Substitutions in a nanobody directed at a Methanomicrobiales plasmid stabilization protein

The target was a plasmid stabilization protein from Methanomicrobiales, or possibly one domain of it. The modelled site comprised its N-terminal strand and a neighbouring helical surface. All structures and binding outcomes were computed rather than measured.

Target sequence: MTYSIGFSKAGDRDISKLPADVTIRIIKALEKILDDPFVHIQKMKGDHAPPQYKIRVGEYRVILILDKSDNTLLVDGAGHRSTIYKRYGKG

Starting nanobody (VHH) sequence: DVQLVESGGGLVQAGGSLRLSCAASGFAISDYSMYWGRQAPGKGREWVSGISRGNGYTAYASSVKGRFTISRDNAKNTLYLQMNNLKPEDTALYYCVKANNGFLIGGGGVSNGDYWGQGTQVTVSS

In silico complex, binder last:
């Protein structure tokens, strides 16, 4: 079935803080994964519930959470690779 | 009360252009993510394009990328869809949609709980 990509409150806040050109690149990357979201995303290590995934957009990372009930990938965070993983430590 | 009124549809030849408008009332469109959906004859509803609240980030279905542009004017409380290089497969009833939850990109069907306008017909002849 077809997937959707939504934004959590935290994800929306993160995206709004990024430079506009970075945000445009992130949105374009999200559009590309709509037909087959698992071609361009990597499952994050650890036993997370729900599962966490990431995509790379230059030096930035976008953290996604899978909501299996709605076939939705939820953007939960986005930021520079040097800082974003502090929020998502291994579980 | 929430109201969405679409306009600007019509009959156009393939390759032509139309601009759809959606006048919103009962809420400020800047506070909500908004999108356009469409329903072709004999088919289910399809997400076409969305614009996030706030900064207005936009996303498009692959079938319309490069041809359609979503925008809004917060002062007029109006959402727009500029449709260029129209094709017969773009023929559909087009709906303006107020998203119940946050920004949504894609989906084979539309979410329940969203508020839908009445729709405006777009017919593209070959």
């Amino acid at each position: 079935m077809t997937y959707s990509i939504g934004f959590s409150k935290a994800g929306d806040r993160d995206i709004s803080k990024l430079p506009a050109d970075v945000t445009i690149r992130i949105i374009k990357a999200l559009e590309k994964i709509l037909d087959d979201p698992f071609v361009h995303i990597q499952k994050m290590k650890g036993d997370h519930a729900p599962p966490q995934y990431k995509i790379r957009v230059g030096e930035y990372r976008v953290i996604l959470i899978l909501d299996k009930s709605d076939n939705t990938l939820l953007v939960d965070g986005a930021g520079h690779r040097s800082t974003i993983y502090k929020r998502y430590g291994k579980g | 009360d929430v109201q969405l009124v679409e306009s600007g549809g019509g009959l156009v030849q393939a390759g032509g252009s139309l601009r759809l408008s959606c006048a919103a009332s009962g809420f400020a469109i800047s506070d909500y993510s908004m999108y356009w959906g469409r329903q072709a004859p004999g088919k289910g509803r399809e997400w076409v394009s969305g614009i996030s609240r706030g900064n207005g980030y936009t996303a498009y279905a692959s079938s319309v990328k490069g041809r359609f542009t979503i925008s809004r004017d917060n002062a007029k409380n109006t959402l727009y869809l500029q449709m260029n290089n129209l094709k017969p497969e773009d023929t559909a009833l087009y709906y303006c949609v107020k998203a119940n939850n946050g920004f949504l990109i894609g989906g084979g069907g539309v979410s329940n709980g969203d508020y839908w306008g009445q729709g405006t017909q777009v017919t593209v002849s070959s």

Residues were numbered sequentially along each chain, not by an antibody scheme. In the starting binder's CDR3, Phe103, Ile105 and Gly107 paired through backbone hydrogen bonds with target Phe7, Ile5 and Tyr3, respectively. In CDR2, Arg53 formed a salt bridge with target Asp12, and Tyr57 rested on target Thr23. Binder Ala59, Tyr60 and Lys65 converged on target Glu31.

Round 1. The binder received lysine in place of Arg53, the partner of target Asp12, and proline in place of Gly107, which had hydrogen-bonded to target Tyr3 and Ser4. Compared with the starting design, this variant showed a gain in predicted affinity and became the running best. Lys53 made no steady contact, while Pro107 exchanged the glycine's bonds for packing against target Thr2. Binder Trp47 reached target Leu34 and binder Gly108 bonded to target Ser4, although Phe103 lost its backbone bond. Proline may have stiffened the glycine-rich loop, but neither substitution was tested alone.

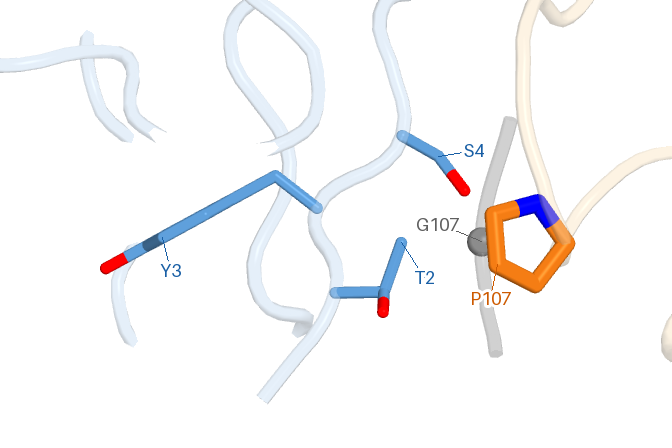
Proline (orange) in place of binder Gly107 (gray), with target Thr2, Tyr3 and Ser4 in blue. Throughout, dashed lines are the polar contacts of just the one model drawn; the text counts only contacts that most of the models share.

Round 2. The substitutions were arginine in place of Lys53, tyrosine in place of Leu104 and asparagine in place of Gly113. Only Leu104 had touched the target, grazing Ile5 and Gly6. For predicted binding, the combination was detrimental, and it was dropped. Arg53 regained its salt bridge with target Asp12 and Tyr104 lay against target Gly6, but binder Trp47 left target Leu34. That loss of hydrophobic packing may have outweighed the gains.

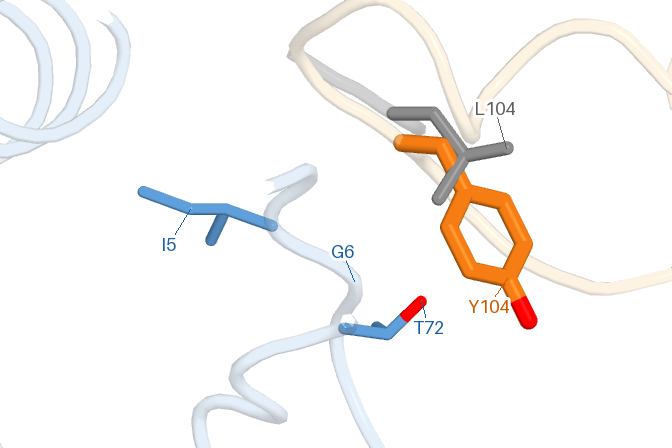
Tyrosine in place of binder Leu104, with target Ile5, Gly6 and Thr72.

Round 3. This round put glycine in place of Asn101, alanine in place of Gly108 and proline in place of Asn112. Gly108 alone had held a steady contact, its backbone bond to target Ser4. Introducing these substitutions sharply lowered predicted affinity, and none was kept. No reliable complex emerged. Alanine or proline may have restricted a backbone conformation that CDR3 needed.

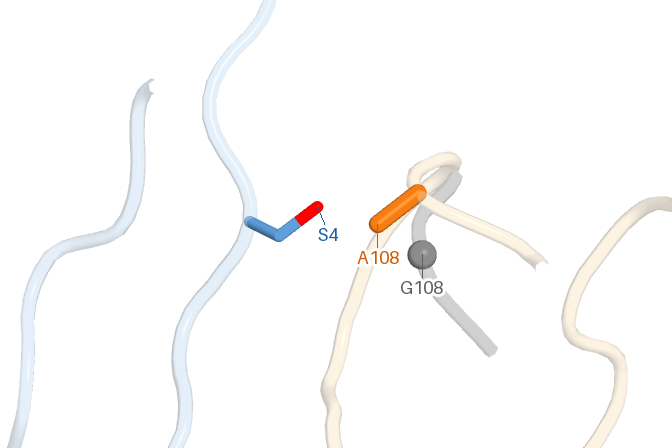
Alanine in place of binder Gly108, with target Ser4.

Round 4. Arginine was tried in place of Ala59, which lay against target Glu31, with leucine in place of Gly108, which bonded to target Ser4. With both present, predicted binding fell steeply, and the running best stood. The binder could not be placed with confidence. Although arginine can pair with glutamate, one or both positions may have lacked room for a large side chain.

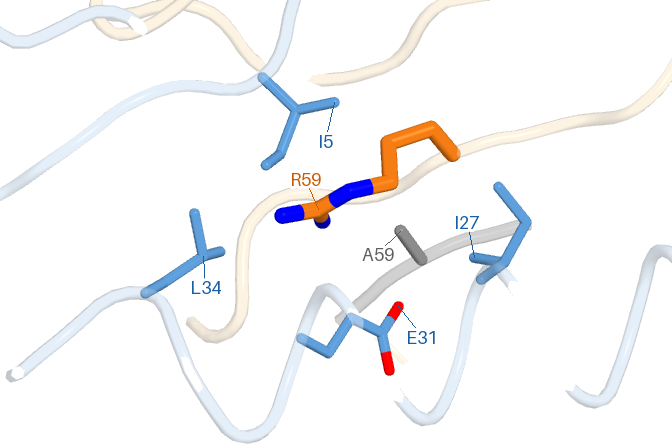
Arginine in place of binder Ala59, with target Ile27, Glu31 and Leu34.

Round 5. A variant was built with methionine in place of Phe103 and phenylalanine in place of Ile105. Both original residues had contacted target Phe7, and Ile105 also met target Leu30 and Ile5. It was predicted to be much the weaker binder and was discarded. Its position was uncertain, suggesting that hydrophobic character alone was insufficient here and that shape mattered.

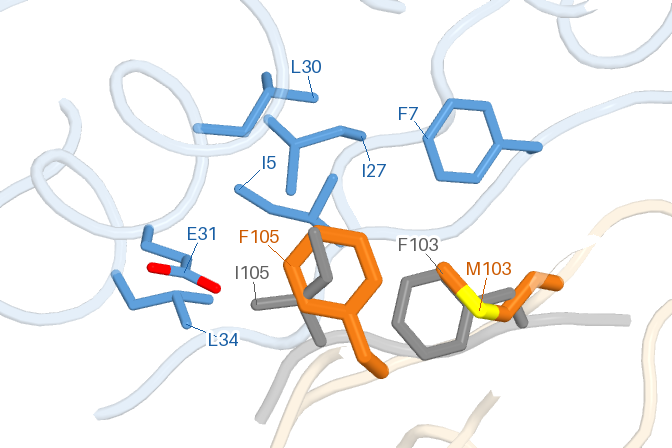
Methionine in place of binder Phe103 and phenylalanine in place of Ile105, with target Ile5, Phe7 and Leu30.

Round 6. Tyrosine was introduced in place of Phe103, which rested on target Phe7, and glutamate in place of Gly106, which brushed target Tyr3, Ser4 and Leu34. Compared with the running best, this binder showed a large loss of predicted affinity and was set aside. No dependable contacts could be assigned. Burying a hydroxyl or a charge may have been costly.

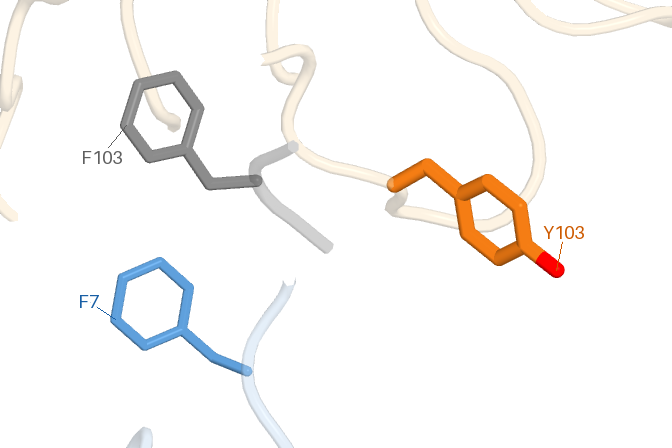
Tyrosine in place of binder Phe103, overlaid on the earlier pose, with target Phe7.

Round 7. The binder received arginine in place of Thr58, which lightly touched target Ile27 and Glu31, and threonine in place of Pro107, which met target Thr2. For predicted binding, the pair was strongly detrimental, and it was not retained. The binding mode was unresolved. Crowding beside the helix and a looser CDR3 were both possible causes.

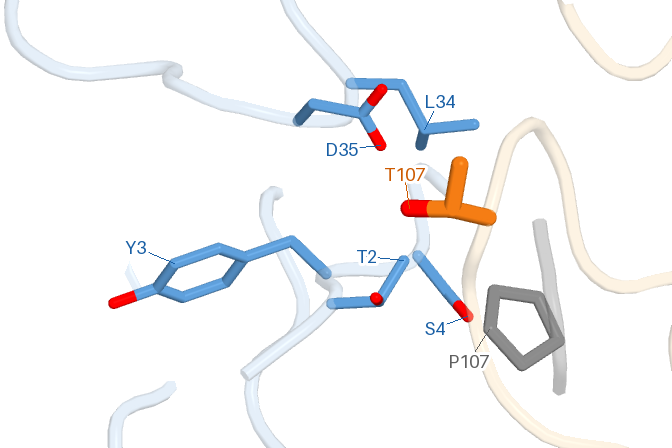
Threonine in place of binder Pro107, overlaid on the earlier pose, with target Thr2, Tyr3 and Ser4.

Round 8. Leucine was tried in place of Tyr57, which covered target Thr23, Ile24 and Ile27, with glutamine in place of Pro107, the neighbour of target Thr2. Introducing them lowered predicted affinity, leaving the running best unchanged. Leu57 retained only target Thr23, and Gln107 traded the proline's packing for a backbone bond to target Ser4. The smaller leucine apparently could not span the helical surface as the aromatic ring had.

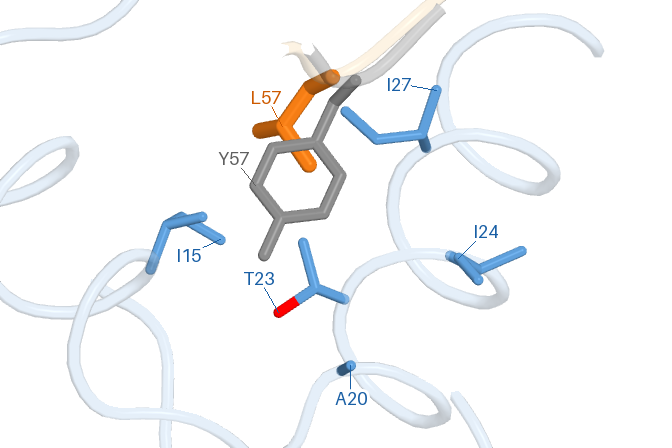
Leucine in place of binder Tyr57, with target Thr23, Ile24 and Ile27.

Round 9. The substitutions were methionine in place of Tyr57, tryptophan in place of Ile105 and methionine in place of Pro107. The originals had packed, respectively, against the target's helix, its Phe7 and Leu30, and its Thr2. With these changes, predicted binding fell greatly, and the variant was dropped. No convincing arrangement was found. Tryptophan may have been too bulky at position 105, although several contact points had changed at once.

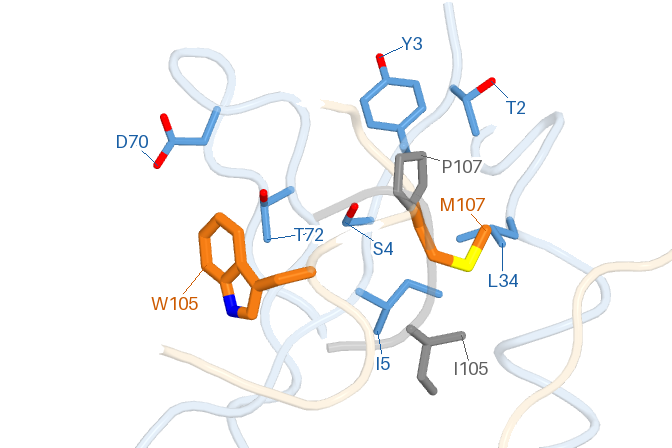
Tryptophan in place of binder Ile105 and methionine in place of Pro107, overlaid on the earlier pose, with target Thr2, Ile5 and Leu34.

Round 10. A variant was built with leucine in place of Tyr57, leucine in place of Phe103 and asparagine in place of Leu104. The aromatic residues had engaged the target's helix and its Phe7, while Leu104 skimmed its strand. The variant was predicted to be a far weaker binder and was discarded. Its placement was unreliable, perhaps because too much nonpolar surface had been removed.

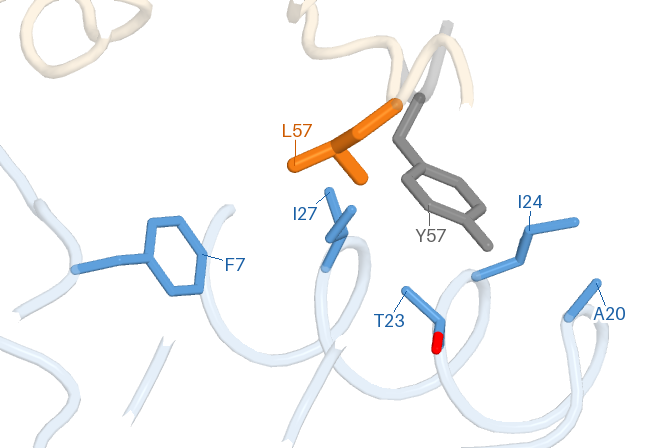
Leucine in place of binder Tyr57, overlaid on the earlier pose, with target Thr23, Ile24 and Ile27.

Round 11. This round put glutamate in place of Tyr57, which lay across target Thr23, Ile24 and Ile27, and methionine in place of Phe103, which met target Phe7. Compared with the running best, the binder showed a large loss of predicted affinity and was not kept. The model gave no trustworthy interface. A carboxylate probably suited the isoleucine patch poorly, and methionine lacked the flat face of phenylalanine.

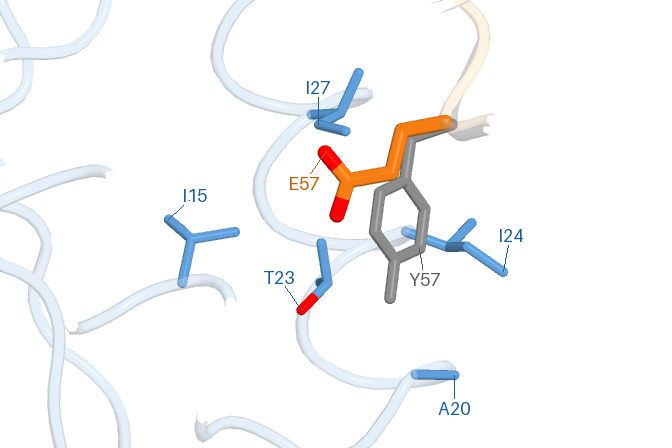
Glutamate in place of binder Tyr57, overlaid on the earlier pose, with target Thr23, Ile24 and Ile27.

Round 12. The binder received phenylalanine in place of Tyr57, on the same helical patch, and leucine in place of Ile105, which packed against target Phe7 and Leu30. For predicted binding, the pair was strongly detrimental, and the running best stood. Even these conservative changes left the complex ill defined. The tyrosine hydroxyl, the strand-favouring β-branch of isoleucine, or both may have mattered.

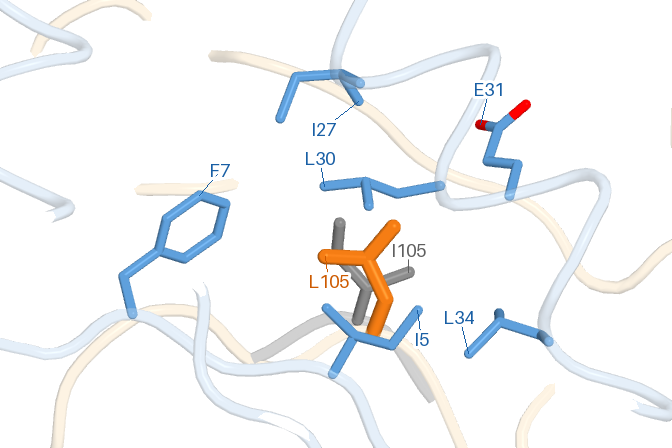
Leucine in place of binder Ile105, with target Ile5, Phe7, Leu30 and Leu34.

Round 13. Alanine was tried in place of Gly109 and asparagine in place of Gly113. Neither glycine had touched the target consistently. Introducing the pair greatly lowered predicted affinity, and it was dropped. No reliable pose was obtained, and the contacts did not explain the result. The loop may have required backbone angles most accessible to glycine.

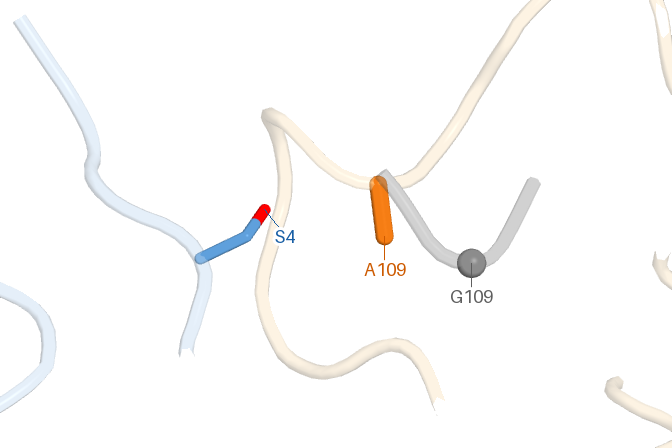
Alanine in place of binder Gly109, overlaid on the earlier pose, with target Ser4.

Round 14. The substitutions were arginine in place of Asn55, which had no steady contact, and isoleucine in place of Leu104, which grazed target Ile5 and Gly6. With both present, predicted binding rose, and the variant became the running best. Arg55 hydrogen-bonded to the backbone of target Ile15 and Leu18 and lay against target Ser16, whereas Ile104 only skimmed target Ser4 and Ile5. Arginine, a long donor suited to reaching backbone carbonyls, was a plausible contributor, though its effect was not isolated.

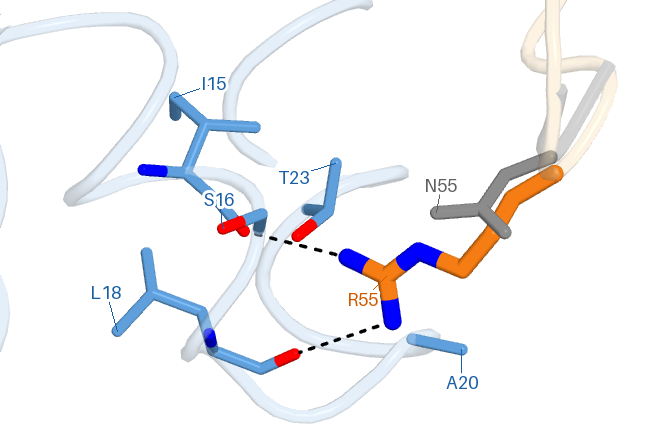
Arginine in place of binder Asn55, with target Ile15, Ser16 and Leu18.

Round 15. A variant was built with asparagine in place of Arg55, arginine in place of Asn101 and histidine in place of Ile104. Arg55 had bonded to the target's backbone, Asn101 had no steady partner, and Ile104 had brushed the strand. The variant was predicted to be much the weaker binder and was discarded. Arg101 formed a salt bridge with target Asp70 and His104 met target Gly6, but Asn55 made no lasting contact and binder Tyr57 lost target Ile24. The new contacts apparently did not offset the losses in CDR2.

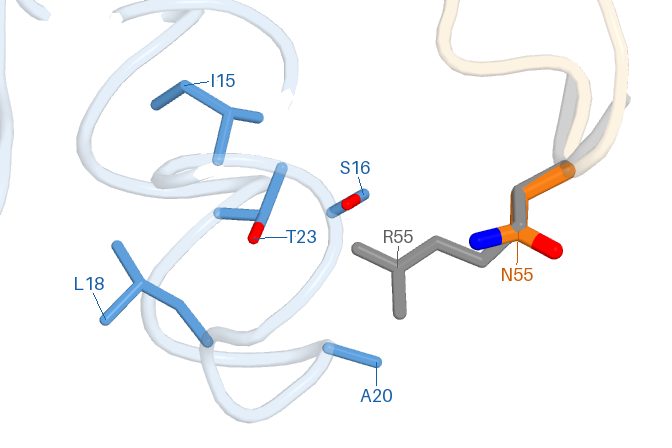
Asparagine in place of binder Arg55, with target Ile15, Ser16 and Leu18.

Round 16. This round put valine in place of Thr58, leucine in place of Phe103 and valine in place of Ile105. Thr58 had grazed the target's helix, Phe103 met target Phe7, and Ile105 engaged target Ile5, Leu30 and Leu34. Compared with the running best, the binder showed a large loss of predicted affinity and was set aside. Its orientation was uncertain. The smaller side chains at 103 and 105 may have left the hydrophobic interface underfilled.

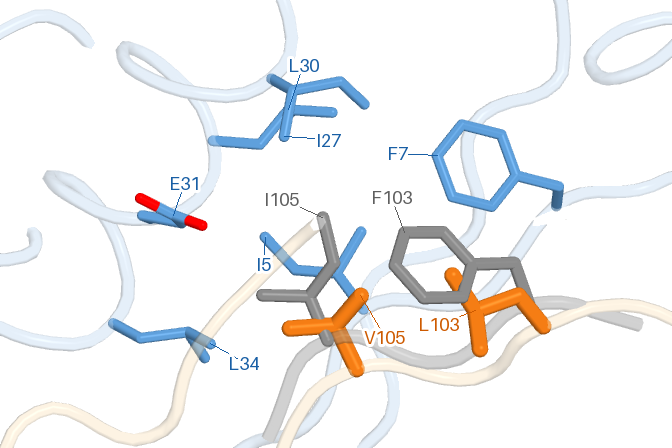
Leucine in place of binder Phe103 and valine in place of Ile105, with target Phe7, Leu30 and Leu34.

Round 17. The binder received glycine in place of Asn101, tryptophan in place of Ile104 and leucine in place of Val110. Only Ile104 had reached the target, lightly touching Ser4 and Ile5. Introducing these substitutions raised predicted affinity, and all were carried forward. Trp104 spread over target Ser4, Ile5, Gly6 and Thr72, and binder Ile105 gained packing against target Glu31. Gly101 and Leu110 made no steady contact. The broad indole probably suited the surface left open by small target residues, though the other substitutions may have helped shape the loop.

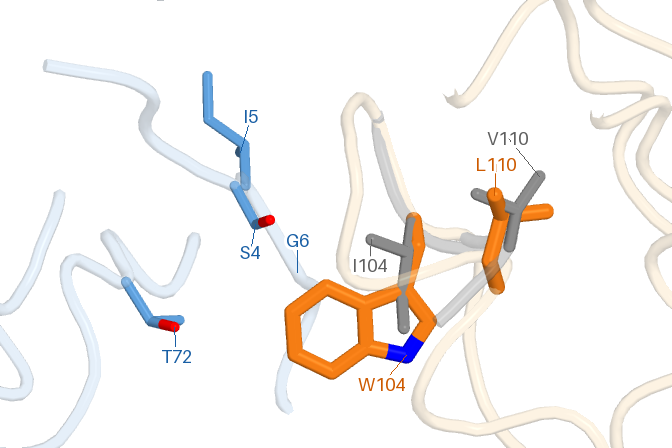
Tryptophan in place of binder Ile104 and leucine in place of Val110, with target Ser4, Ile5, Gly6 and Thr72.

Round 18. Asparagine was tried in place of Ala59, which lay against target Glu31, with arginine in place of Gly106, which brushed target Tyr3, Ser4 and Leu34. With both present, predicted binding fell sharply, and the running best stood. The complex could not be modelled confidently, possibly because larger side chains prevented a close approach.

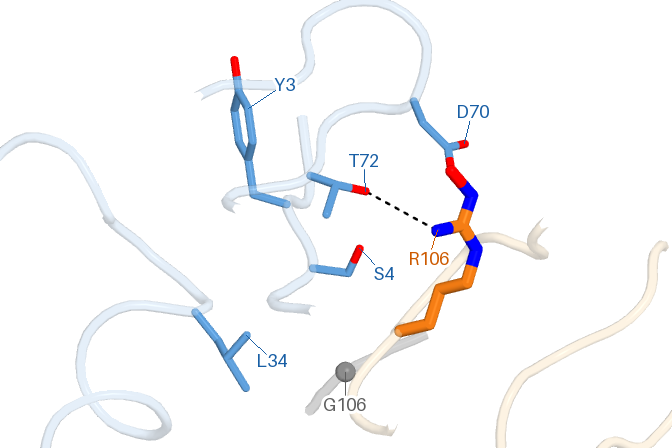
Arginine in place of binder Gly106, with target Tyr3, Ser4 and Leu34.

The best design overall came from round 17 and differed from the start by Lys53, Arg55, Gly101, Trp104, Pro107 and Leu110. Its predicted binding was far better than that of the starting design, and its interface was modelled with moderate confidence.

Final sequence: DVQLVESGGGLVQAGGSLRLSCAASGFAISDYSMYWGRQAPGKGREWVSGISKGRGYTAYASSVKGRFTISRDNAKNTLYLQMNNLKPEDTALYYCVKANGGFWIGPGGLSNGDYWGQGTQVTVSS

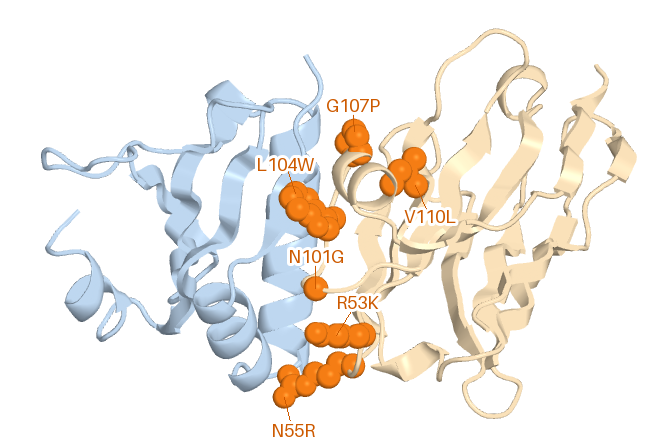
The final complex, with the target in pale blue, the binder in pale orange and side chains differing from the start as orange spheres.

Along the target's strand, the predictions favoured a CDR3 combining backbone bonds with closely fitted nonpolar side chains. Binder Ile105 paired with target Ile5 and packed against target Leu30, Glu31 and Leu34, while binder Phe103 met target Phe7. Tryptophan at 104 covered the strand, proline at 107 rested on target Thr2 and Ser4, and glycine at 108 bonded to that serine. On the helical side, they favoured tyrosine at 57 across target Ala20, Thr23, Ile24 and Ile27, and arginine at 55, which in the final model bonded to the backbone of target Ser16 and Leu18. Target Glu31 was held by the binder's small Ala59, the backbone of Tyr60 and a salt bridge from Lys65.

The predictions disfavoured variants that replaced binder Tyr57, Phe103 or Ile105, even conservatively, or that enlarged Ala59 or the glycines at 106, 108, 109 and 113. Added salt bridges to target Asp12 or Asp70 did not suffice when contacts were lost elsewhere. Because every round combined substitutions, these preferences for individual positions remained inferences.